Q: What is the target?

A: A probable nicotinate-nucleotide adenylyltransferase from Cyanobacteriota. The binder is a nanobody, numbered sequentially along its chain.

Q: The target sequence is: MRIALFGTSADPPTAGHQAILCWLAERYDRVAVWAADNPFKSQQTPLQHRAQMLQLLIAEIDPQRQNIGFYQELSSHRTLETVEKAQQWGQVELTLVIGADLIEQLPRWYRIKDLLQQVQLLVIPRPGYGIEESDLARLRELGAKIAIADLTGLDVSSTAYRDRCDPEAVTPKVKAYIHQQHLYKCQDAPKEKLSIR

The starting nanobody is: QVQLQESGGGLVQAGGSLRLSCAASAASDYIDTMGWYRQAPGKERAAAAAASSGGTTTAADSVKGRFTISRDNAKNTVYLQMNSLKPEDTAVYYCAALEFGSSYPDYWGQGTQVTVSS

Modelled complex:
Amino acid sequence: MRIALFGTSADPPTAGHQAILCWLAERYDRVAVWAADNPFKSQQTPLQHRAQMLQLLIAEIDPQRQNIGFYQELSSHRTLETVEKAQQWGQVELTLVIGADLIEQLPRWYRIKDLLQQVQLLVIPRPGYGIEESDLARLRELGAKIAIADLTGLDVSSTAYRDRCDPEAVTPKVKAYIHQQHLYKCQDAPKEKLSIR
Amino acid sequence: QVQLQESGGGLVQAGGSLRLSCAASAASDYIDTMGWYRQAPGKERAAAAAASSGGTTTAADSVKGRFTISRDNAKNTVYLQMNSLKPEDTAVYYCAALEFGSSYPDYWGQGTQVTVSS
Repeated sequence: MRIALFGTSADPPTAGHQAILCWLAERYDRVAVWAADNPFKSQQTPLQHRAQMLQLLIAEIDPQRQNIGFYQELSSHRTLETVEKAQQWGQVELTLVIGADLIEQLPRWYRIKDLLQQVQLLVIPRPGYGIEESDLARLRELGAKIAIADLTGLDVSSTAYRDRCDPEAVTPKVKAYIHQQHLYKCQDAPKEKLSIR
Repeated sequence: QVQLQESGGGLVQAGGSLRLSCAASAASDYIDTMGWYRQAPGKERAAAAAASSGGTTTAADSVKGRFTISRDNAKNTVYLQMNSLKPEDTAVYYCAALEFGSSYPDYWGQGTQVTVSS
């Protein structure tokens, strides 16, 4: 069973995140999603709200994708612990999905060689973050098996609104939840996260 | 193993200033974020301010404009300049550090007492 592991700080989750989830669902037997925690919560919408919005984002995919699931129990102090939990699902082939912003720092992660022995990496390109061949080579020397997501043919306009405070960037049910809970102003959207990347 | 050493706490009158410092030991190449938590009497420990290795800083709303965090990566040291102190800032201040890829602080200092008298 090929499983894509997608932990995200999604604050809020956007149509861009939804497009990525659909792209993964066409390529993996399961897409396992959770809301990533932030150790300095004054910067980030509380985990309860982000988890709820992420569930709403998944639920409003039309047509429904039966292989996308929300698994908050995968959220862990360290990514290696997340991977070890997912290994308990049986005979699995795990792909860890990461943003391009994490490539440079990944060699410094806790027990990175052990982590890389248990997963393949799928890198999601991000605006403002170049993917340098020297960084990829360093990761491969540590044992990484790396692919870069080919997002050609995705609606990039939806993805391009991910980090902007634009009412059109969120999906209908997430937008209603944001309004109901009085979440966000444009200035309150995180510019950079201090949590796990 | 990384160890965190705080200094600079003490007793100060309201409206006064203090500067806290926290130095990480030499085994620090994998530290992403260093910062300060505080625990007032009878309260839960809460984040006050943090600085990433890349220079991004944050502060809790209750201290914005009064507390300034700075970081010297060459010395593996973080500083908290605390101005316009109020009695409600009275707390034990804990240095904390996160490794890259961690969701919760991996290392804690022993804490330093800050007491602000009215």

Where does it sit?

A: Across helices and loops of the target. Binder Thr33, Tyr37, Ala47, Ala50 and Leu98 surround target Phe40, while the binder's CDR3 loop meets target Ser76, His77, Arg78, Gln105 and Arg108. All structures and binding effects here are predictions and may be mistaken. Each mutant is compared with the template, the best design so far.

Q: In CDR3, Glu99 forms a salt bridge with target Arg78, Ser103 hydrogen-bonds to target Ser76 and His77, and Tyr104 lies against His77. Tell me what p.Glu99Val, p.Ser103His and p.Tyr104His together do to affinity.

A: They lower predicted affinity. Both histidines keep backbone bonds to His77, and new hydrogen bonds reach target Arg78 and Thr79, but the salt bridge and Ser76 bond disappear. Those losses may outweigh the gains.

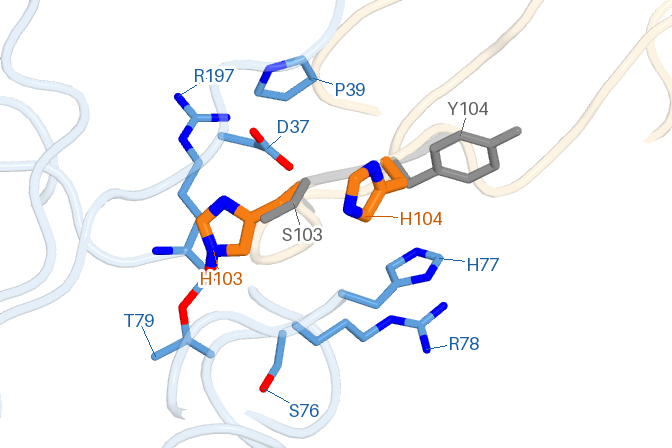
Edits p.Ser103His and p.Tyr104His near target Asp37, Ser76, His77 and Arg78, with old side chains gray, new ones orange and target residues blue. In every panel, a dashed line is a polar contact in that particular model; the description keeps to bonds found in a majority of the models.

Q: Tyr104 both touches target His77 and bonds to it through its backbone. Would p.Tyr104Ala alone help or hurt?

A: Neither, really, in the prediction. Alanine keeps both contacts, suggesting that the ring is dispensable. The template stays.

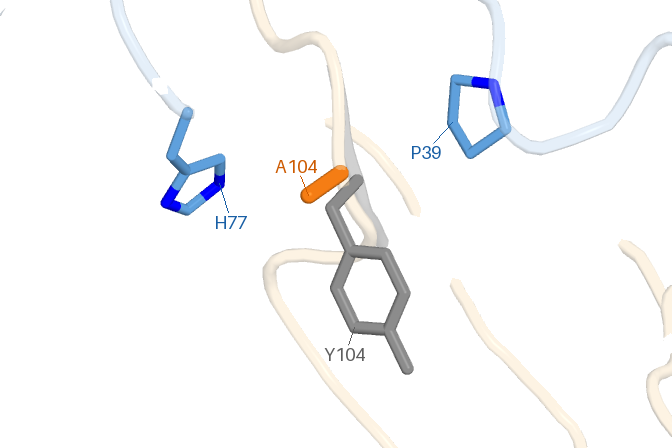
Edit p.Tyr104Ala with target Pro39 and His77.

Q: Thr33 in CDR1 contacts target Phe40, Ala59 in CDR2 has no steady partner, and Phe100 in CDR3 rests against target Gln105 and Arg108. Should p.Thr33Ile with p.Ala59Ile and p.Phe100Ala be considered a gain-of-binding mutant?

A: No, it is predicted to lose binding, and its placement is uncertain. Removing the ring may cost useful packing, though either isoleucine could also be responsible.

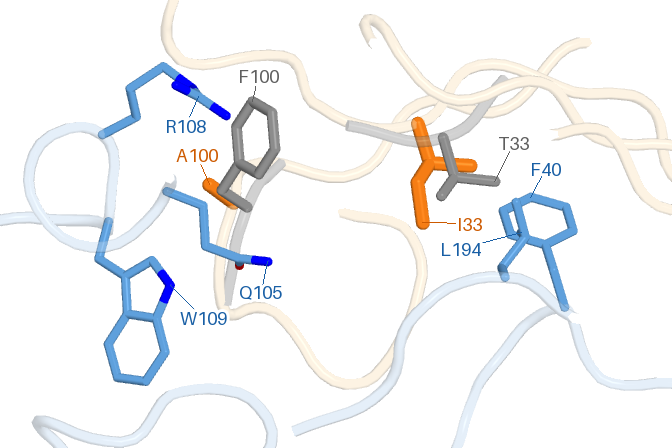
Edits p.Phe100Ala and p.Thr33Ile with target Phe40, Gln105 and Arg108.

Q: Asp29 in CDR1 grazes target Arg108, while Thr56 in CDR2 and Pro105 in CDR3 make no lasting contact. Do p.Asp29Tyr, p.Thr56Asn and p.Pro105Asp compromise recognition?

A: Yes, predicted recognition suffers badly, with no reliable binding arrangement. The old contacts explain little, but the proline may help shape CDR3.

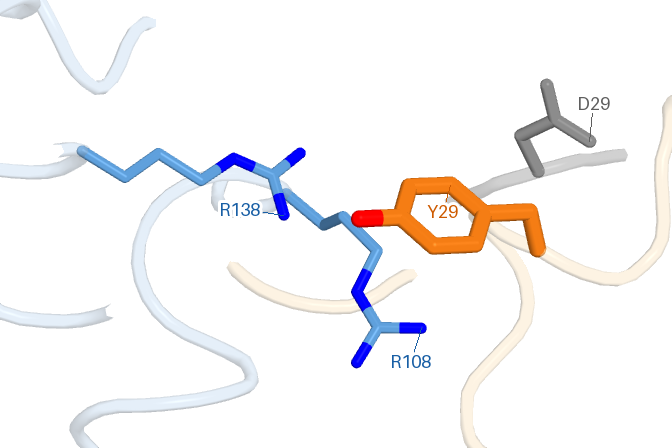
Edit p.Asp29Tyr laid onto the template's pose, with target Arg108 and Arg138.

Q: Tyr30 in CDR1 brushes target Arg108, Gly101 in CDR3 skims target His77, Arg78, Thr79, Gln105 and Trp109, and Tyr104 holds His77. Is the mutant with p.Tyr30Asp, p.Gly101Val and p.Tyr104Thr a stronger binder?

A: No, it is predicted to be far weaker and has no dependable pose. With so many neighbors, position 101 may lack room for valine, although the edits are not separated.

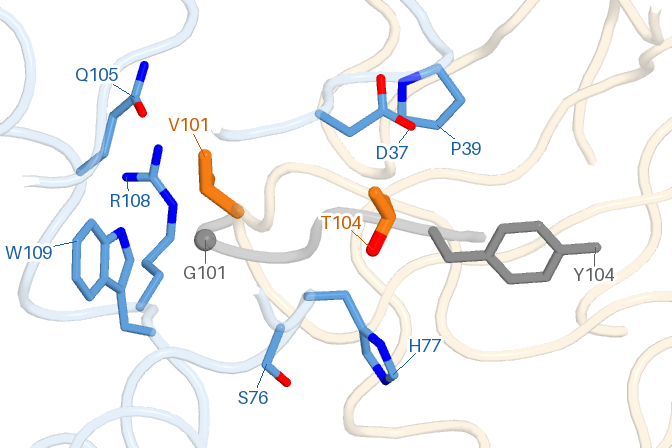
Edits p.Gly101Val and p.Tyr104Thr with target His77, Gln105 and Trp109.

Q: Phe100 leans on target Gln105 and Arg108. Tell me what p.Phe100Pro does to affinity.

A: It lowers computed affinity. Proline touches target Arg108 and Trp109, and binder Gly101 gains a backbone bond to Gln105. That apparently cannot make up for a broad aromatic face, and proline also constrains the loop.

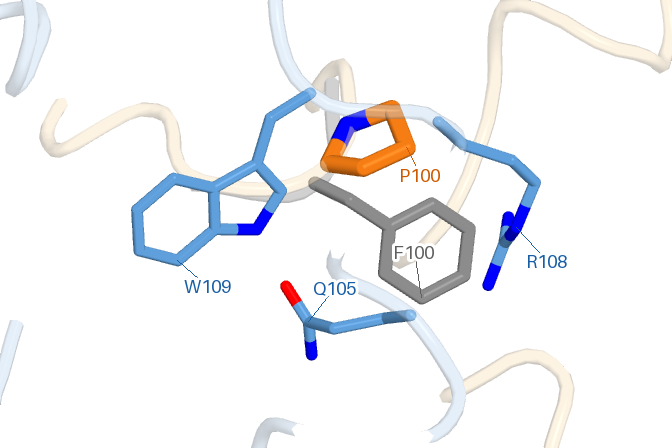
Edit p.Phe100Pro with target Gln105, Arg108 and Trp109.

Q: Ser103 bonds to the backbones of target Ser76 and His77. Would p.Ser103Leu help or hurt?

A: It is expected to hurt. Leucine keeps the backbone bond to His77 and reaches target Asp37, but loses the Ser76 bond. This spot probably prefers a small hydroxyl-bearing side chain.

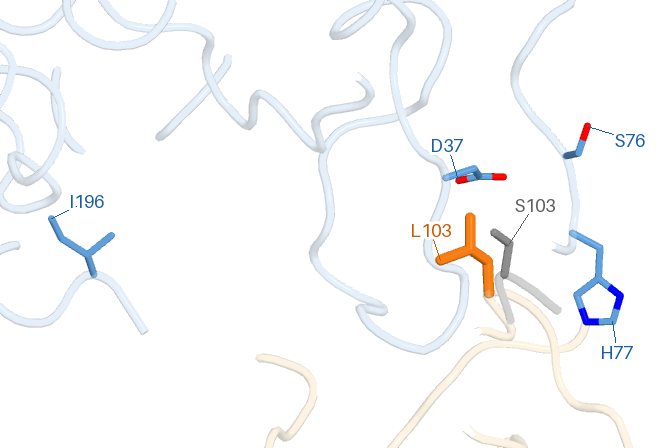
Edit p.Ser103Leu with target Asp37, Ser76 and His77.

Q: Ala59 has no regular partner, and Gly101 lightly touches the target around Thr79 and Trp109. Is p.Ala59Ser with p.Gly101Ser a gain-of-binding mutant?

A: No, modelled binding falls and the pose is uncertain. Even serine may crowd position 101 or restrict its backbone, but the edit at 59 could contribute.

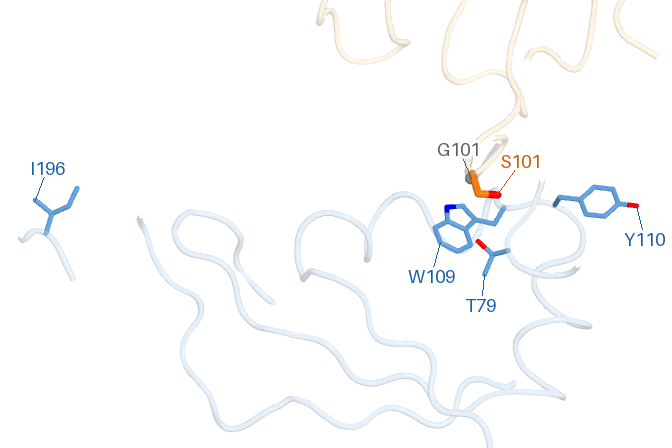
Edit p.Gly101Ser with target Thr79, Trp109 and Tyr110.

Q: Phe100 covers target Gln105 and Arg108, and Ser103 bonds to target Ser76 and His77. Do p.Phe100Thr and p.Ser103Thr compromise recognition?

A: Yes, severely in the prediction, which finds no trustworthy placement. Threonine preserves the hydroxyl at 103, so the missing ring at 100 is the likelier cause.

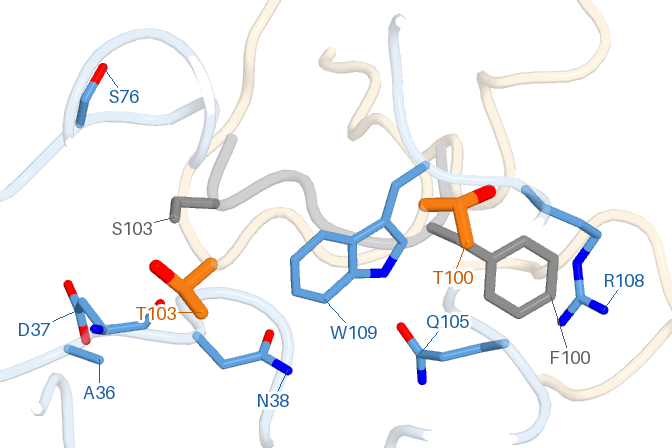
Edits p.Ser103Thr and p.Phe100Thr with target Ser76, Gln105 and Arg108.

Q: Thr33 touches target Phe40, Ser102 in CDR3 grazes target His77 and Arg78, and Ser103 bonds to target Ser76 and His77. Do p.Thr33Leu, p.Ser102Tyr and p.Ser103Phe make a stronger binder?

A: No, a much weaker one by prediction, without a settled pose. Two aromatic rings may be too bulky where the loop runs close to the target backbone, though leucine's share is unknown.

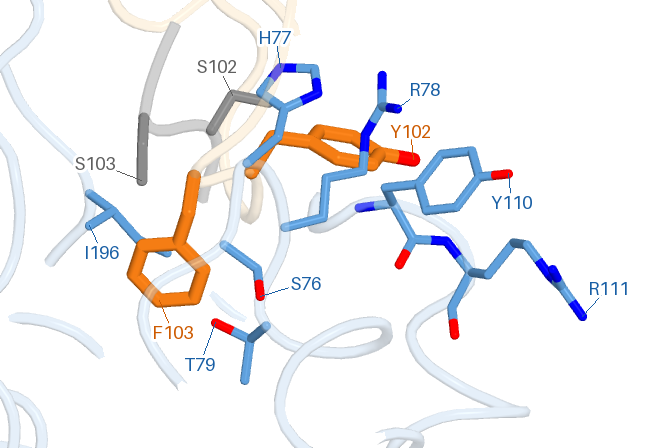
Edits p.Ser103Phe and p.Ser102Tyr laid onto the template's pose, with target Ser76, His77 and Arg78.

Q: Thr58 in CDR2 has no steady contact, and Tyr104 sits against target His77. Tell me what p.Thr58Asn and p.Tyr104Arg do to affinity.

A: They raise predicted affinity, and this mutant becomes the template. Asn58 hydrogen-bonds to the backbone of target Phe40, while Arg104 keeps the His77 contacts. The amide's longer polar reach may help, as may a positive charge near target Asp37. Neither edit is tested alone.

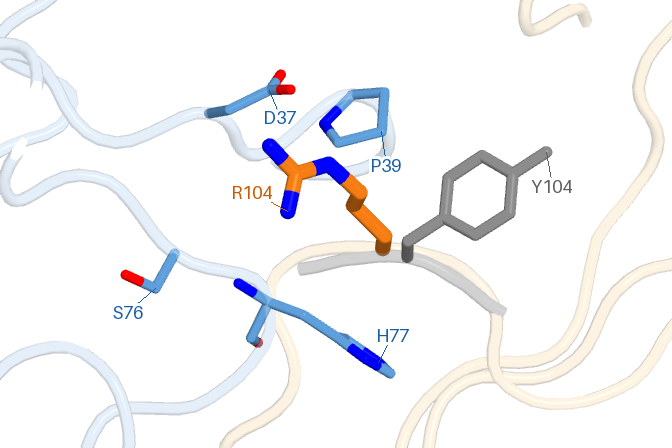
Edit p.Tyr104Arg with target Asp37, Pro39 and His77.

Q: In this template, Gly101 still skims the target around Gln105 and Trp109, and Ser103 bonds to target Ser76 and His77. Would p.Gly101Leu with p.Ser103Asn help or hurt?

A: Hurt, greatly, according to the prediction, and no convincing pose emerges. Every mutant replacing Gly101 fares worse, which suggests tight space, but each carries other edits too.

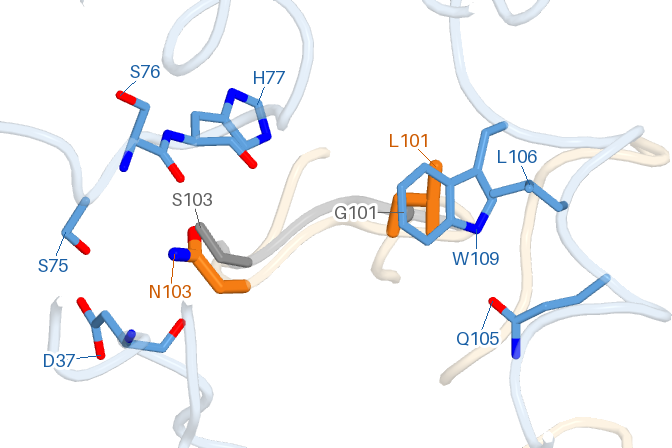
Edits p.Gly101Leu and p.Ser103Asn laid onto the template's pose, with target Ser76, His77, Gln105 and Trp109.

Q: Ser102 brushes target His77 and Arg78, and Arg104 contacts His77. Should p.Ser102Val with p.Arg104Lys count as gaining binding?

A: No, the predicted loss is large. Valine packs against His77 and Arg78, lysine keeps the His77 contacts, and binder Ala96 loses touch with target Phe40. These modest changes do not explain the size of the drop.

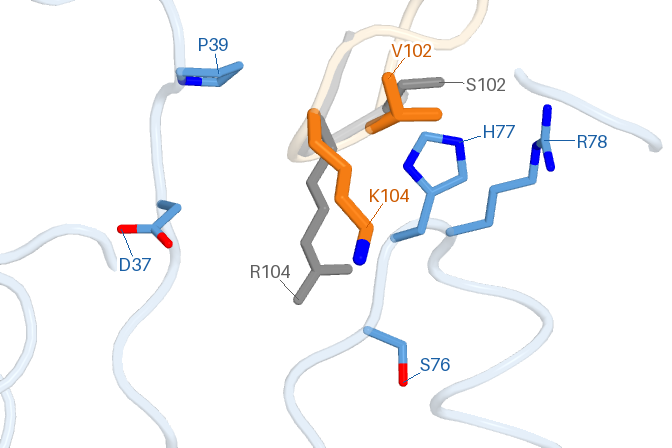
Edits p.Ser102Val and p.Arg104Lys with target Asp37, His77 and Arg78.

Q: Leu98 in CDR3 makes only slight contact with target Phe40 in this template. Does p.Leu98Gln compromise recognition?

A: No, predicted recognition improves greatly, making this the template. Glutamine lies against Phe40 and hydrogen-bonds to target Asn38, so it probably suits a spot that is partly greasy and partly polar. Binder Asp32 also gains a salt bridge with target Lys41, and binder Asn58 reaches target Gln43, though binder Ala47 leaves Phe40.

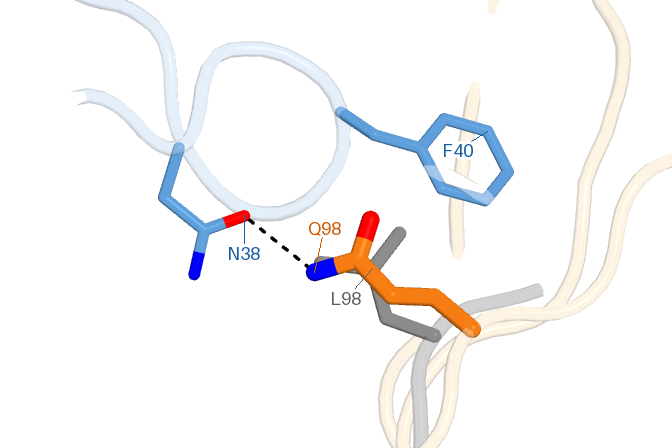
Edit p.Leu98Gln with target Asn38 and Phe40.

Q: Thr33 touches target Phe40, Glu99 pairs with target Arg78, and Ser103 bonds to target Ser76 and His77. Is the mutant with p.Thr33Asp, p.Glu99Gly and p.Ser103Thr a stronger binder?

A: Yes, it is predicted to be stronger and becomes the template. Asp33 keeps the Phe40 contact and adds a salt bridge with target Lys41. Thr103 keeps serine's bonds and also touches target Asn38. Gly99 gives up its salt bridge, and some contacts with target Gln43 go. The new charge pair and packing plausibly outweigh these losses, but no single edit can be credited.

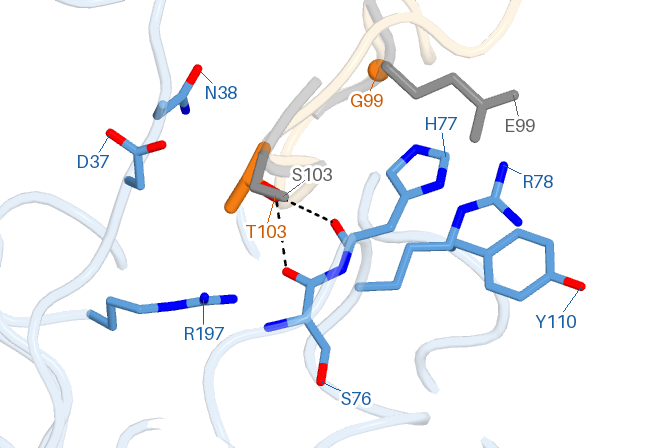
Edits p.Ser103Thr and p.Glu99Gly with target Asn38, Ser76, His77 and Arg78.

Q: Which design is best overall?

A: That last mutant, carrying p.Thr33Asp, p.Thr58Asn, p.Leu98Gln, p.Glu99Gly, p.Ser103Thr and p.Tyr104Arg. Its modelled interface is confident, and its predicted binding is far better than the start's.

Its sequence is: QVQLQESGGGLVQAGGSLRLSCAASAASDYIDDMGWYRQAPGKERAAAAAASSGGTTNAADSVKGRFTISRDNAKNTVYLQMNSLKPEDTAVYYCAAQGFGSTRPDYWGQGTQVTVSS

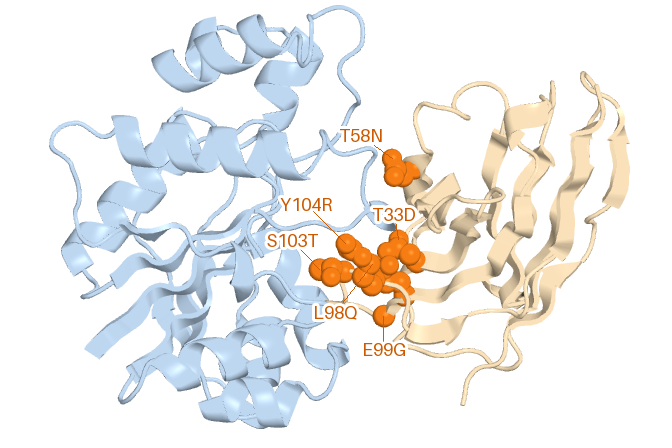
The final complex, with the target pale blue, the binder pale orange and side chains that differ from the start as orange spheres.

Q: What does this target want from a binder?

A: The predictions favor a pocket for target Phe40, lined by binder Tyr37, Ala47, Ala50 and Ala96, with a polar rim. There, binder Gln98 bonds to target Asn38, binder Asn58 to the target backbone, and binder Asp32 and Asp33 pair with target Lys41.

In CDR3, they favor an aromatic ring at 100 against target Gln105 and Arg108, glycine at 101, and serine or threonine at 103 for the backbone of target Ser76 and His77. Binder Arg104 ends up paired with target Asp37, and binder Asp106 with target Arg78, while the charge at 99 appears expendable.

They disfavor losing the ring at 100, putting leucine at 103 and, less certainly because those edits come in combinations, enlarging positions 101 and 102.